Designing a minibinder against a Phytophthora GST N-terminal domain-containing protein

Target sequence: MADTTSQQPKLYIYDFCPFSCRARVALGLKKVKYNVIFMAFNDVATPTSLVGTKAAPIFVPVGESPFTESWDVVSYVDKHYGDSPHH

Starting binder sequence: PPELSVEELKARLREAADRIDDLARRYEEKYADYNPDSEDLKDEFYAGLAQLLRFNAERLLRIARNSNDREYLRQVAVAVMEAIAEYEKWLNQ

This is the structural model for those sequences.
């Protein structure tokens, strides 16, 4: 088992994207272990294959379909990780 | 319009890093009395943003120091300037 990244949630972002920071702060507050996957700035194919359009951030919970919209990612992270909402 | 040189782009990234450090200070000031028992998810985000901004400023300086790829530096400059505009917008709302 050399690669365990499929056992962690994934966050697809363009570097320096401010909307992606919303997801990263939320994940950090919940102390979630996750993989950040940087899409090249001109990469339209990757986000389109995941969510049907160019978008960031894209969150992929373990065993679940990818989804986007930064505040929706924050809400998901707040609800599904940690001991209780907001922490 | 003339293309920016690698050195001009590096200077732009250093300037952007300084602006982001200033934004981090401004977010810390605005949210200095944030109550961690608050149930407002958005306030929790903004209160935590300064540390990430400083991390990004540090990364910008590292990129400016270590890269001579003009197209990459140009793309970073565009992305960062767009991000700064969003952070300023959110700070003033």

All structures and binding effects described here are computed, and none has been measured.

The first step makes three edits to the starting binder, F45I, L49K and A83S, and predicted affinity is much lower. In helix 2, binder Phe45 lies against target Cys21, Arg22, Val25 and Trp71, whereas the smaller isoleucine reaches only Val25. Lys49 contacts target Cys21 but brings a positive charge near Arg22. Ser83, in helix 3, adds a hydrogen bond to the backbone of target Phe16. Lost aromatic packing and charge repulsion may together outweigh that bond.

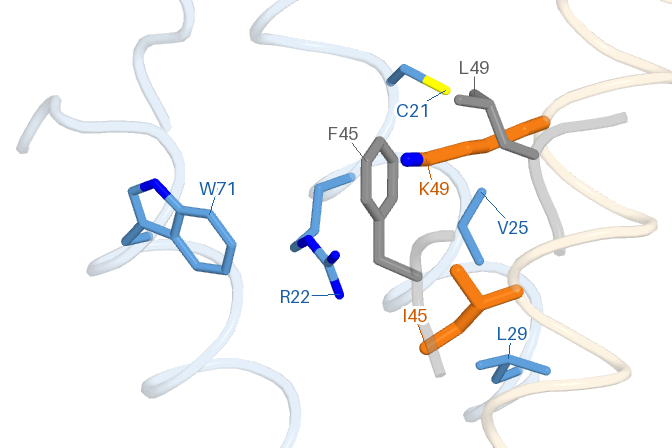
F45I and L49K near target Cys21, Arg22, Val25 and Trp71, with old side chains in gray, new ones in orange and target residues in blue. Throughout, dashed lines are the polar contacts of just the one model drawn; the discussion ignores those that don't recur across predictions.

With Y46W and A79W, the binder comes out far behind in the prediction. Its Tyr46 grazes target Arg22 and Trp71, while tryptophan there finds no lasting contact. Binder Trp79 keeps alanine's contact with target Phe41 and adds Tyr14, but nearby binder Val76 loses target Phe16. The large ring may be crowding helix 3 out of position.

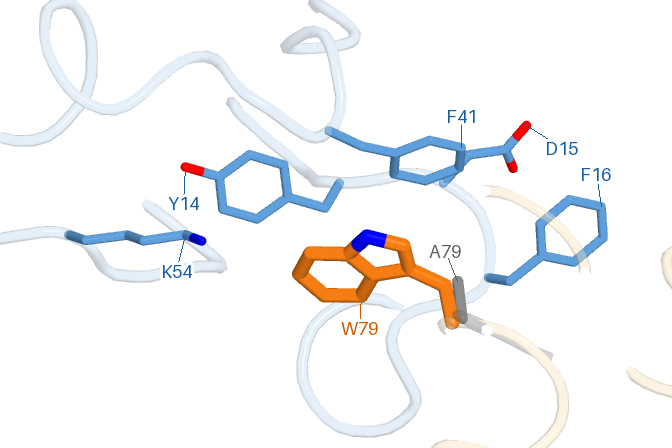
A79W with target Tyr14, Phe16 and Phe41.

The next step combines E39L, Q75Y and V76Y, and predicted affinity is lower. Leucine in the binder's loop loses the hydrogen bond from Glu39 to the backbone of target His86. Binder Tyr75 rests on target Phe41, as glutamine does. Binder Tyr76 keeps target Phe16 and hydrogen-bonds to Asp15, but both it and Ala79 lose Phe41. The new bond may be poor compensation for that packing.

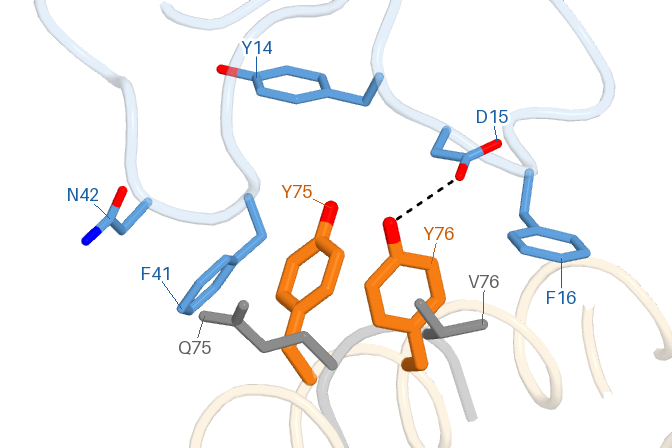
V76Y and Q75Y with target Asp15, Phe16 and Phe41.

L49A, made alone, leaves the design far behind in the prediction. Binder Leu49 only brushes target Cys21, yet with alanine the complex cannot be modelled reliably. So light a contact does not explain the loss. The leucine may support neighbouring side chains or the binder's own fold.

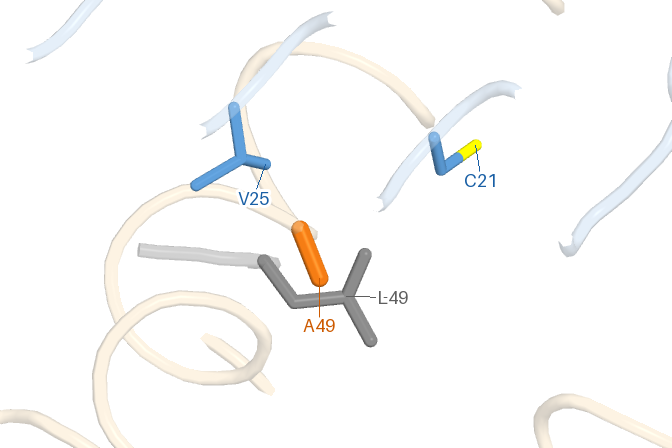
L49A with target Cys21 and Val25.

For F45Y, N56I and L60I together, predicted affinity is lower. Binder Tyr45 holds target Arg22 and Val25 but, like isoleucine earlier, gives up Cys21 and Trp71. Its hydroxyl may fit poorly where the phenylalanine ring sits. Both new isoleucines still meet target Phe16, so position 45 is the visible suspect, though the edits are not separated.

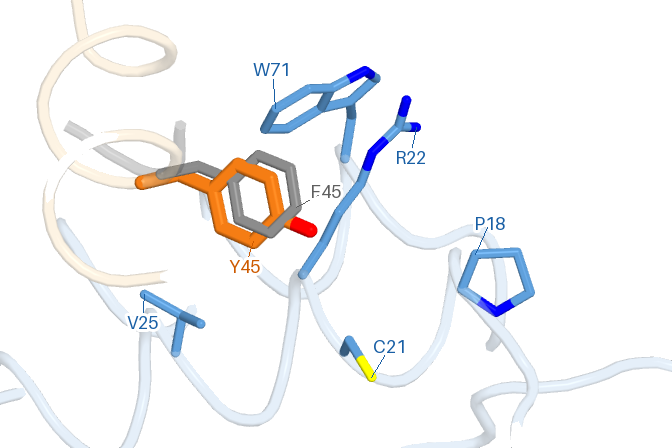
F45Y with target Cys21, Arg22, Val25 and Trp71.

The pair E86K and Y87S gives much lower predicted affinity. In helix 3 of the running best, Glu86 covers target Pro18 and Phe19, and Tyr87 also lies against Pro18. The variant has no dependable modelled arrangement on the target. Reversing a charge and removing a ring could each disturb this patch.

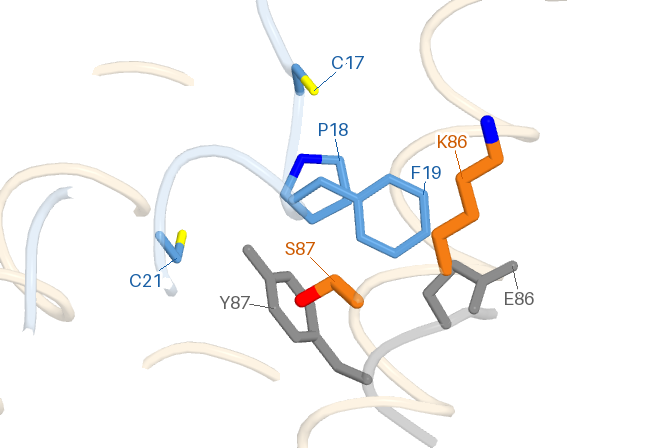
E86K and Y87S with target Pro18 and Phe19.

E39P and E44A come next, and the design comes out ahead in the prediction. Proline gives up the binder loop's hydrogen bond to target His86. Binder Glu44 contacts target Leu29 and His86 but sits close to the like charge of Asp78, while alanine merely skims Leu29. Relief of that repulsion is a plausible cause, and proline may also stiffen the loop. Both edits enter the running best.

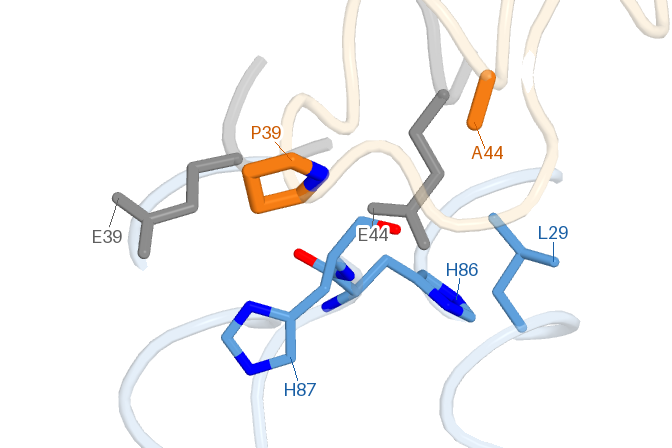
E44A and E39P with target Leu29 and His86.

With the single edit V80I, predicted affinity is higher. Valine and isoleucine at this helix 3 position both contact target Phe16. Isoleucine's extra carbon probably fills the space beside the ring more completely, improving an existing hydrophobic contact. The edit is carried forward.

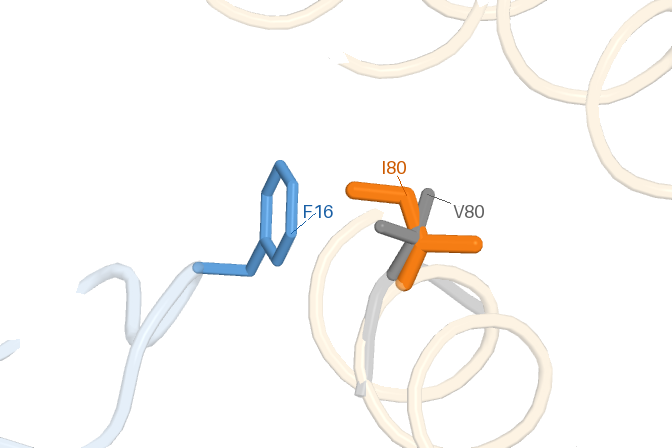
V80I with target Phe16.

E86Q falls behind the running best in the prediction. Glutamine keeps glutamate's contacts with target Pro18 and Phe19. Elsewhere, binder Leu41 gains target His86 and binder Tyr46 loses the contact it now has with target Trp71. The local packing offers no explanation, but both this edit and E86K remove a negative charge, which may be useful here.

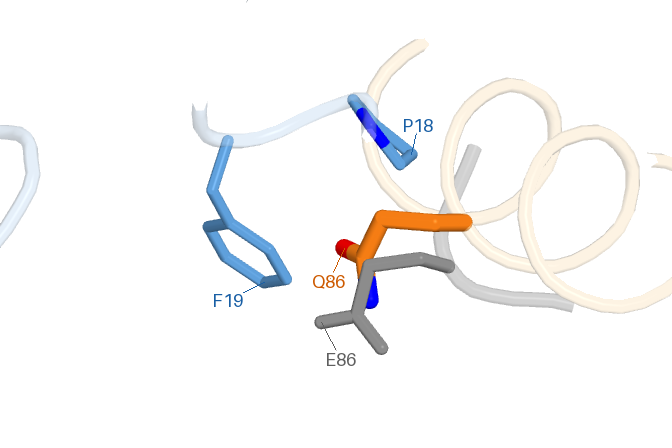
E86Q with target Pro18 and Phe19.

When N56K and V76I are made together, predicted affinity is lower. Binder Asn56 sits against target Phe16, whereas the long, charged lysine only glances off Phe16 and Cys21. Binder Ile76 retains valine's partners, target Phe16 and Phe41, and farther away binder Leu41 loses target Leu29. Looser packing around Phe16 may contribute.

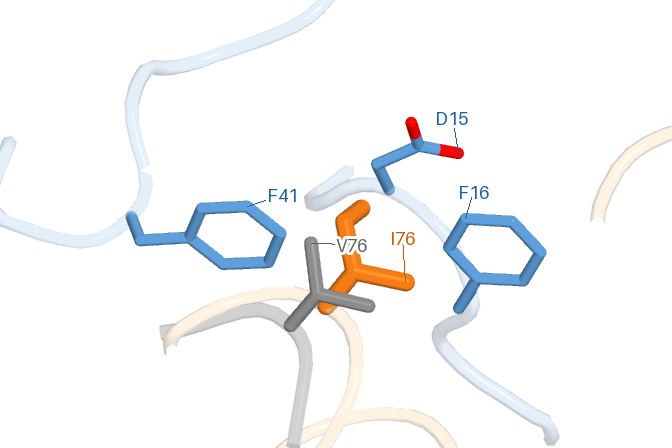
V76I with target Phe16 and Phe41.

L52Y leaves predicted affinity about the same. In the running best, Leu52 of helix 2 has only faint contact with target Cys21 and Val25, and tyrosine settles more firmly on Cys21. The site apparently accommodates a ring without profiting from it, and leucine stays.

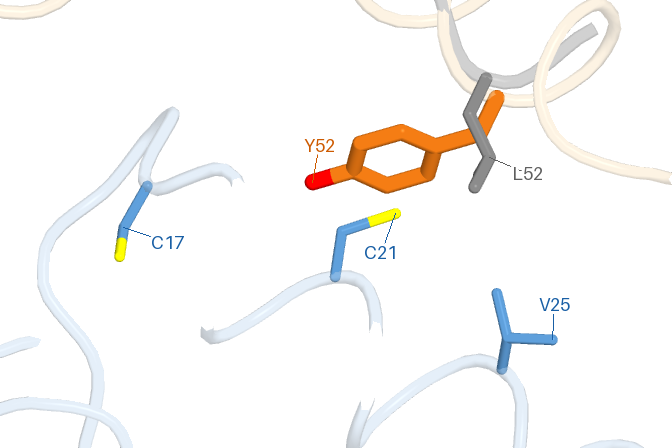
L52Y with target Cys21 and Val25.

The step that pairs P39M with W90Y comes out far behind in the prediction. Binder Pro39 hardly contacts target His86, but Trp90, near the end of helix 3, spans target Pro18, Phe19 and Arg22. The variant cannot be placed on the target with confidence. Tyrosine may be too small to replace the broad indole ring, although the loop edit could also contribute.

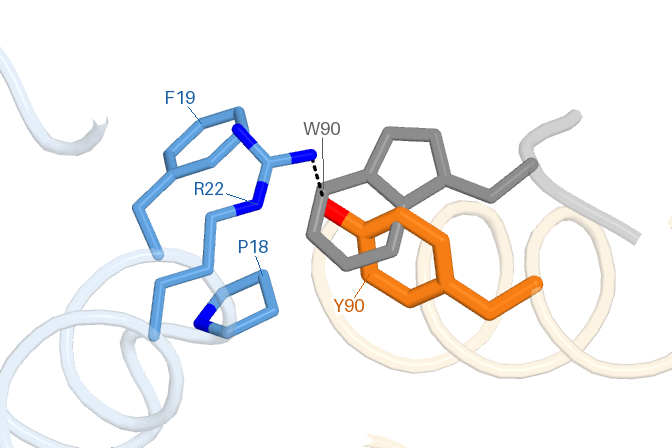
W90Y with target Pro18, Phe19 and Arg22.

Predicted affinity for S38T, F45Y and Y72F is much lower. Binder loop position 38 has no stable target contact either way, and Phe72 holds target Phe41 more weakly than tyrosine does. Binder Tyr45 again loses target Cys21 and Trp71, and now binder Lys42 and Tyr46 also leave Trp71, while Ala44 gains target Leu29. The repeated pattern suggests that phenylalanine at 45 helps seat helix 2 against Trp71.

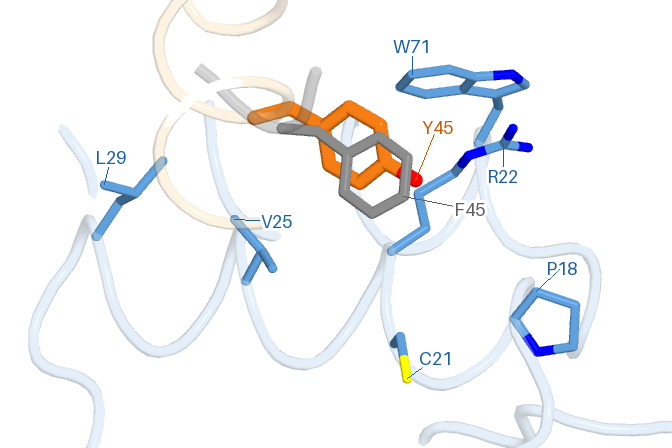
F45Y with target Cys21, Arg22, Val25 and Trp71.

A79L on its own gives lower predicted affinity. Leucine keeps target Phe41 and also reaches Asp15, but binder Val76 loses Phe41. As with tryptophan, enlarging position 79 costs its neighbour a contact, which suggests that alanine lets helix 3 approach closely.

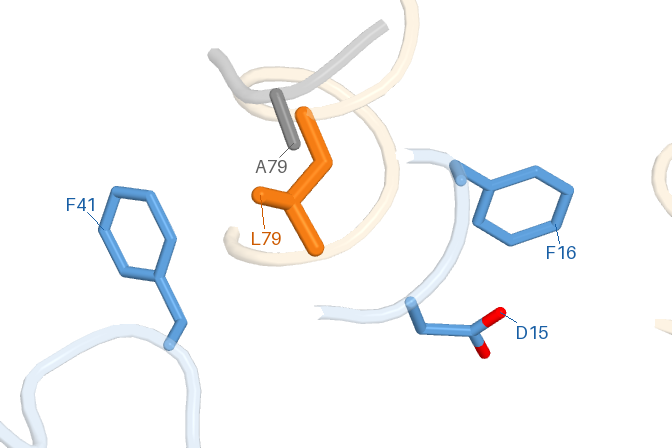
A79L with target Asp15, Phe16 and Phe41.

With K42S, the design comes out behind in the prediction. Binder Lys42 lies along target Trp71, which the short serine scarcely reaches, and binder Tyr46 loses that ring too. A long side chain probably helps here by laying its carbons across the aromatic surface.

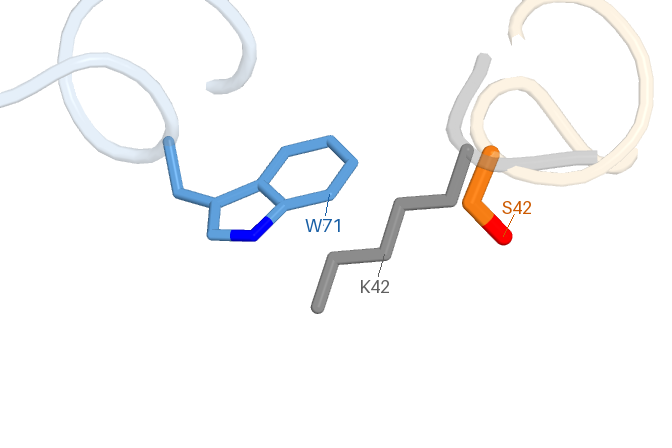
K42S with target Trp71.

After Q75E, predicted affinity is lower. Glutamine and glutamate are almost the same shape, and both rest on target Phe41, so the contacts do not account for the difference. A negative charge may be costly beside this nonpolar ring.

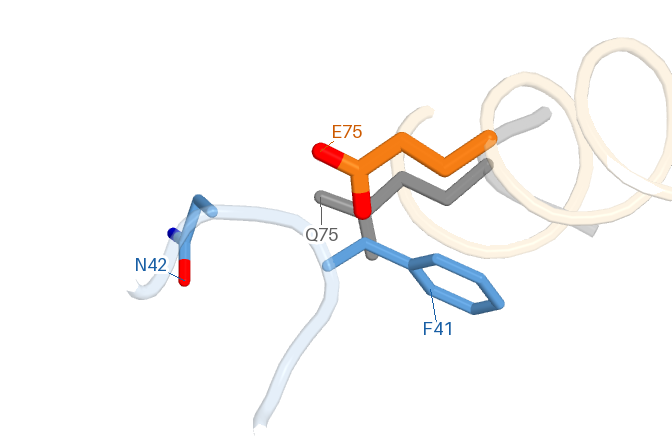
Q75E with target Phe41 and Asn42.

The edits A44I, V76M and W90V put the design far behind in the prediction, with no trustworthy model of the complex. They enlarge binder Ala44 beside target Leu29, lengthen Val76 between target Phe16 and Phe41, and strip away the Trp90 ring from target Pro18, Phe19 and Arg22. Losing the tryptophan is a likely cause, given the similar result with W90Y, but neither step isolates it.

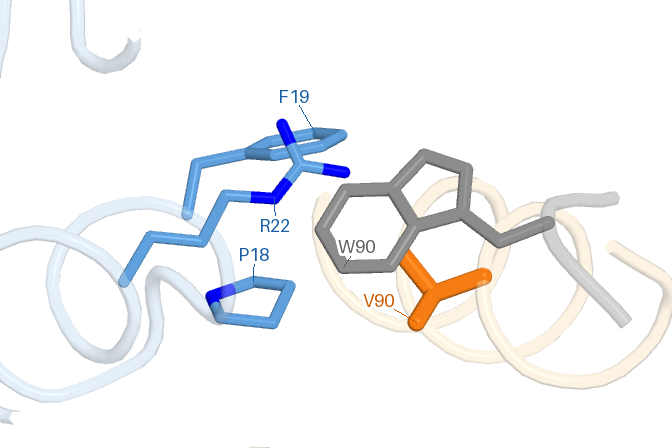
W90V with target Pro18, Phe19 and Arg22.

For Y34L, K42R and G48V, predicted affinity is higher. Binder loop position 34 makes no persistent target contact before or after. Arg42 keeps lysine's contact with target Trp71, and its flat, positive end is well suited to an aromatic ring. Val48 adds a hydrophobic contact with target Val25 where glycine has none. The gain cannot be assigned to one edit, and all three join the running best.

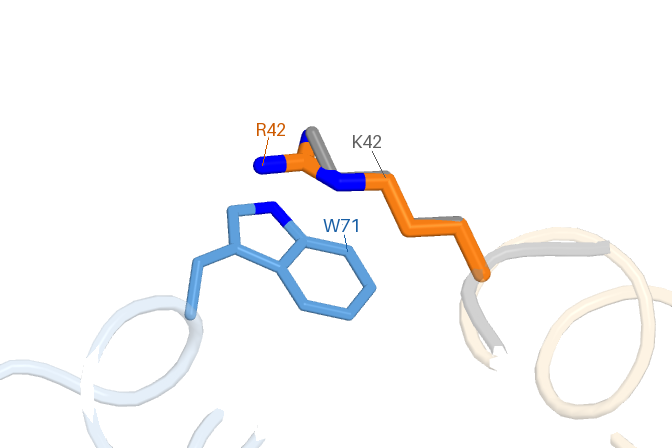
K42R with target Trp71.

Y72V comes out about level with the running best in the prediction. Binder Tyr72 lies on target Phe41, while valine has no regular contact with the target. The ring therefore seems dispensable, perhaps because binder Gln75, Val76 and Ala79 already surround Phe41. The edit is not carried forward.

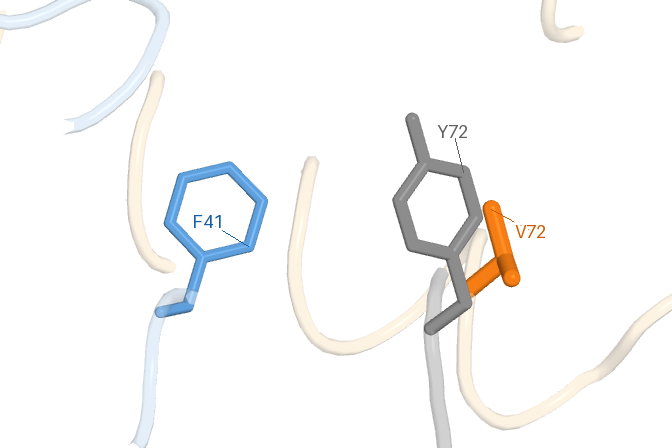
Y72V with target Phe41.

The best design overall carries Y34L, E39P, K42R, E44A, G48V and V80I. Its predicted affinity is much higher than that of the starting binder, and its interface is modelled with confidence.

Final binder sequence: PPELSVEELKARLREAADRIDDLARRYEEKYADLNPDSPDLRDAFYAVLAQLLRFNAERLLRIARNSNDREYLRQVAVAIMEAIAEYEKWLNQ

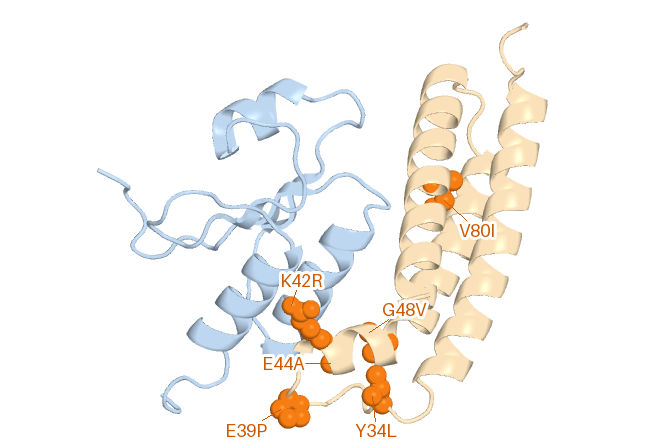
The whole final complex, with the target in pale blue, the binder in pale orange and the side chains that differ from the start as orange spheres.

The predictions favor a binder that covers this target's nonpolar surface with two closely fitted helices. On helix 2, they favor phenylalanine at 45 against target Cys21, Arg22, Val25 and Trp71, a long positive side chain at 42 alongside Tyr46 on Trp71, and leucine at 49. Binder Leu41 covers target Ala26, Leu29, Val74 and Asp78. A small neutral residue at 44 and valine at 48 also appear favorable, though each arrives with other edits.

Target Phe16 is enclosed by binder Asn56, Arg59, Leu60, Ile63, Val76 and Ile80, with isoleucine preferred to valine at 80, and Arg59 also forms a salt bridge to target Asp15. Against target Phe41, the predictions favor neutral glutamine at 75, compact valine at 76 and alanine at 79. Target Pro18 and Phe19 are best served by keeping binder Glu86, Tyr87 and Trp90. Binder positions 52 and 72 appear more tolerant.

The predictions weigh against bulk at binder position 79, short side chains at 42 and 49, negative charge at 75 and loss of charge at 86. With less certainty, they also discourage replacing binder Phe45 or Trp90 and placing like charges beside target Arg22 or Asp78.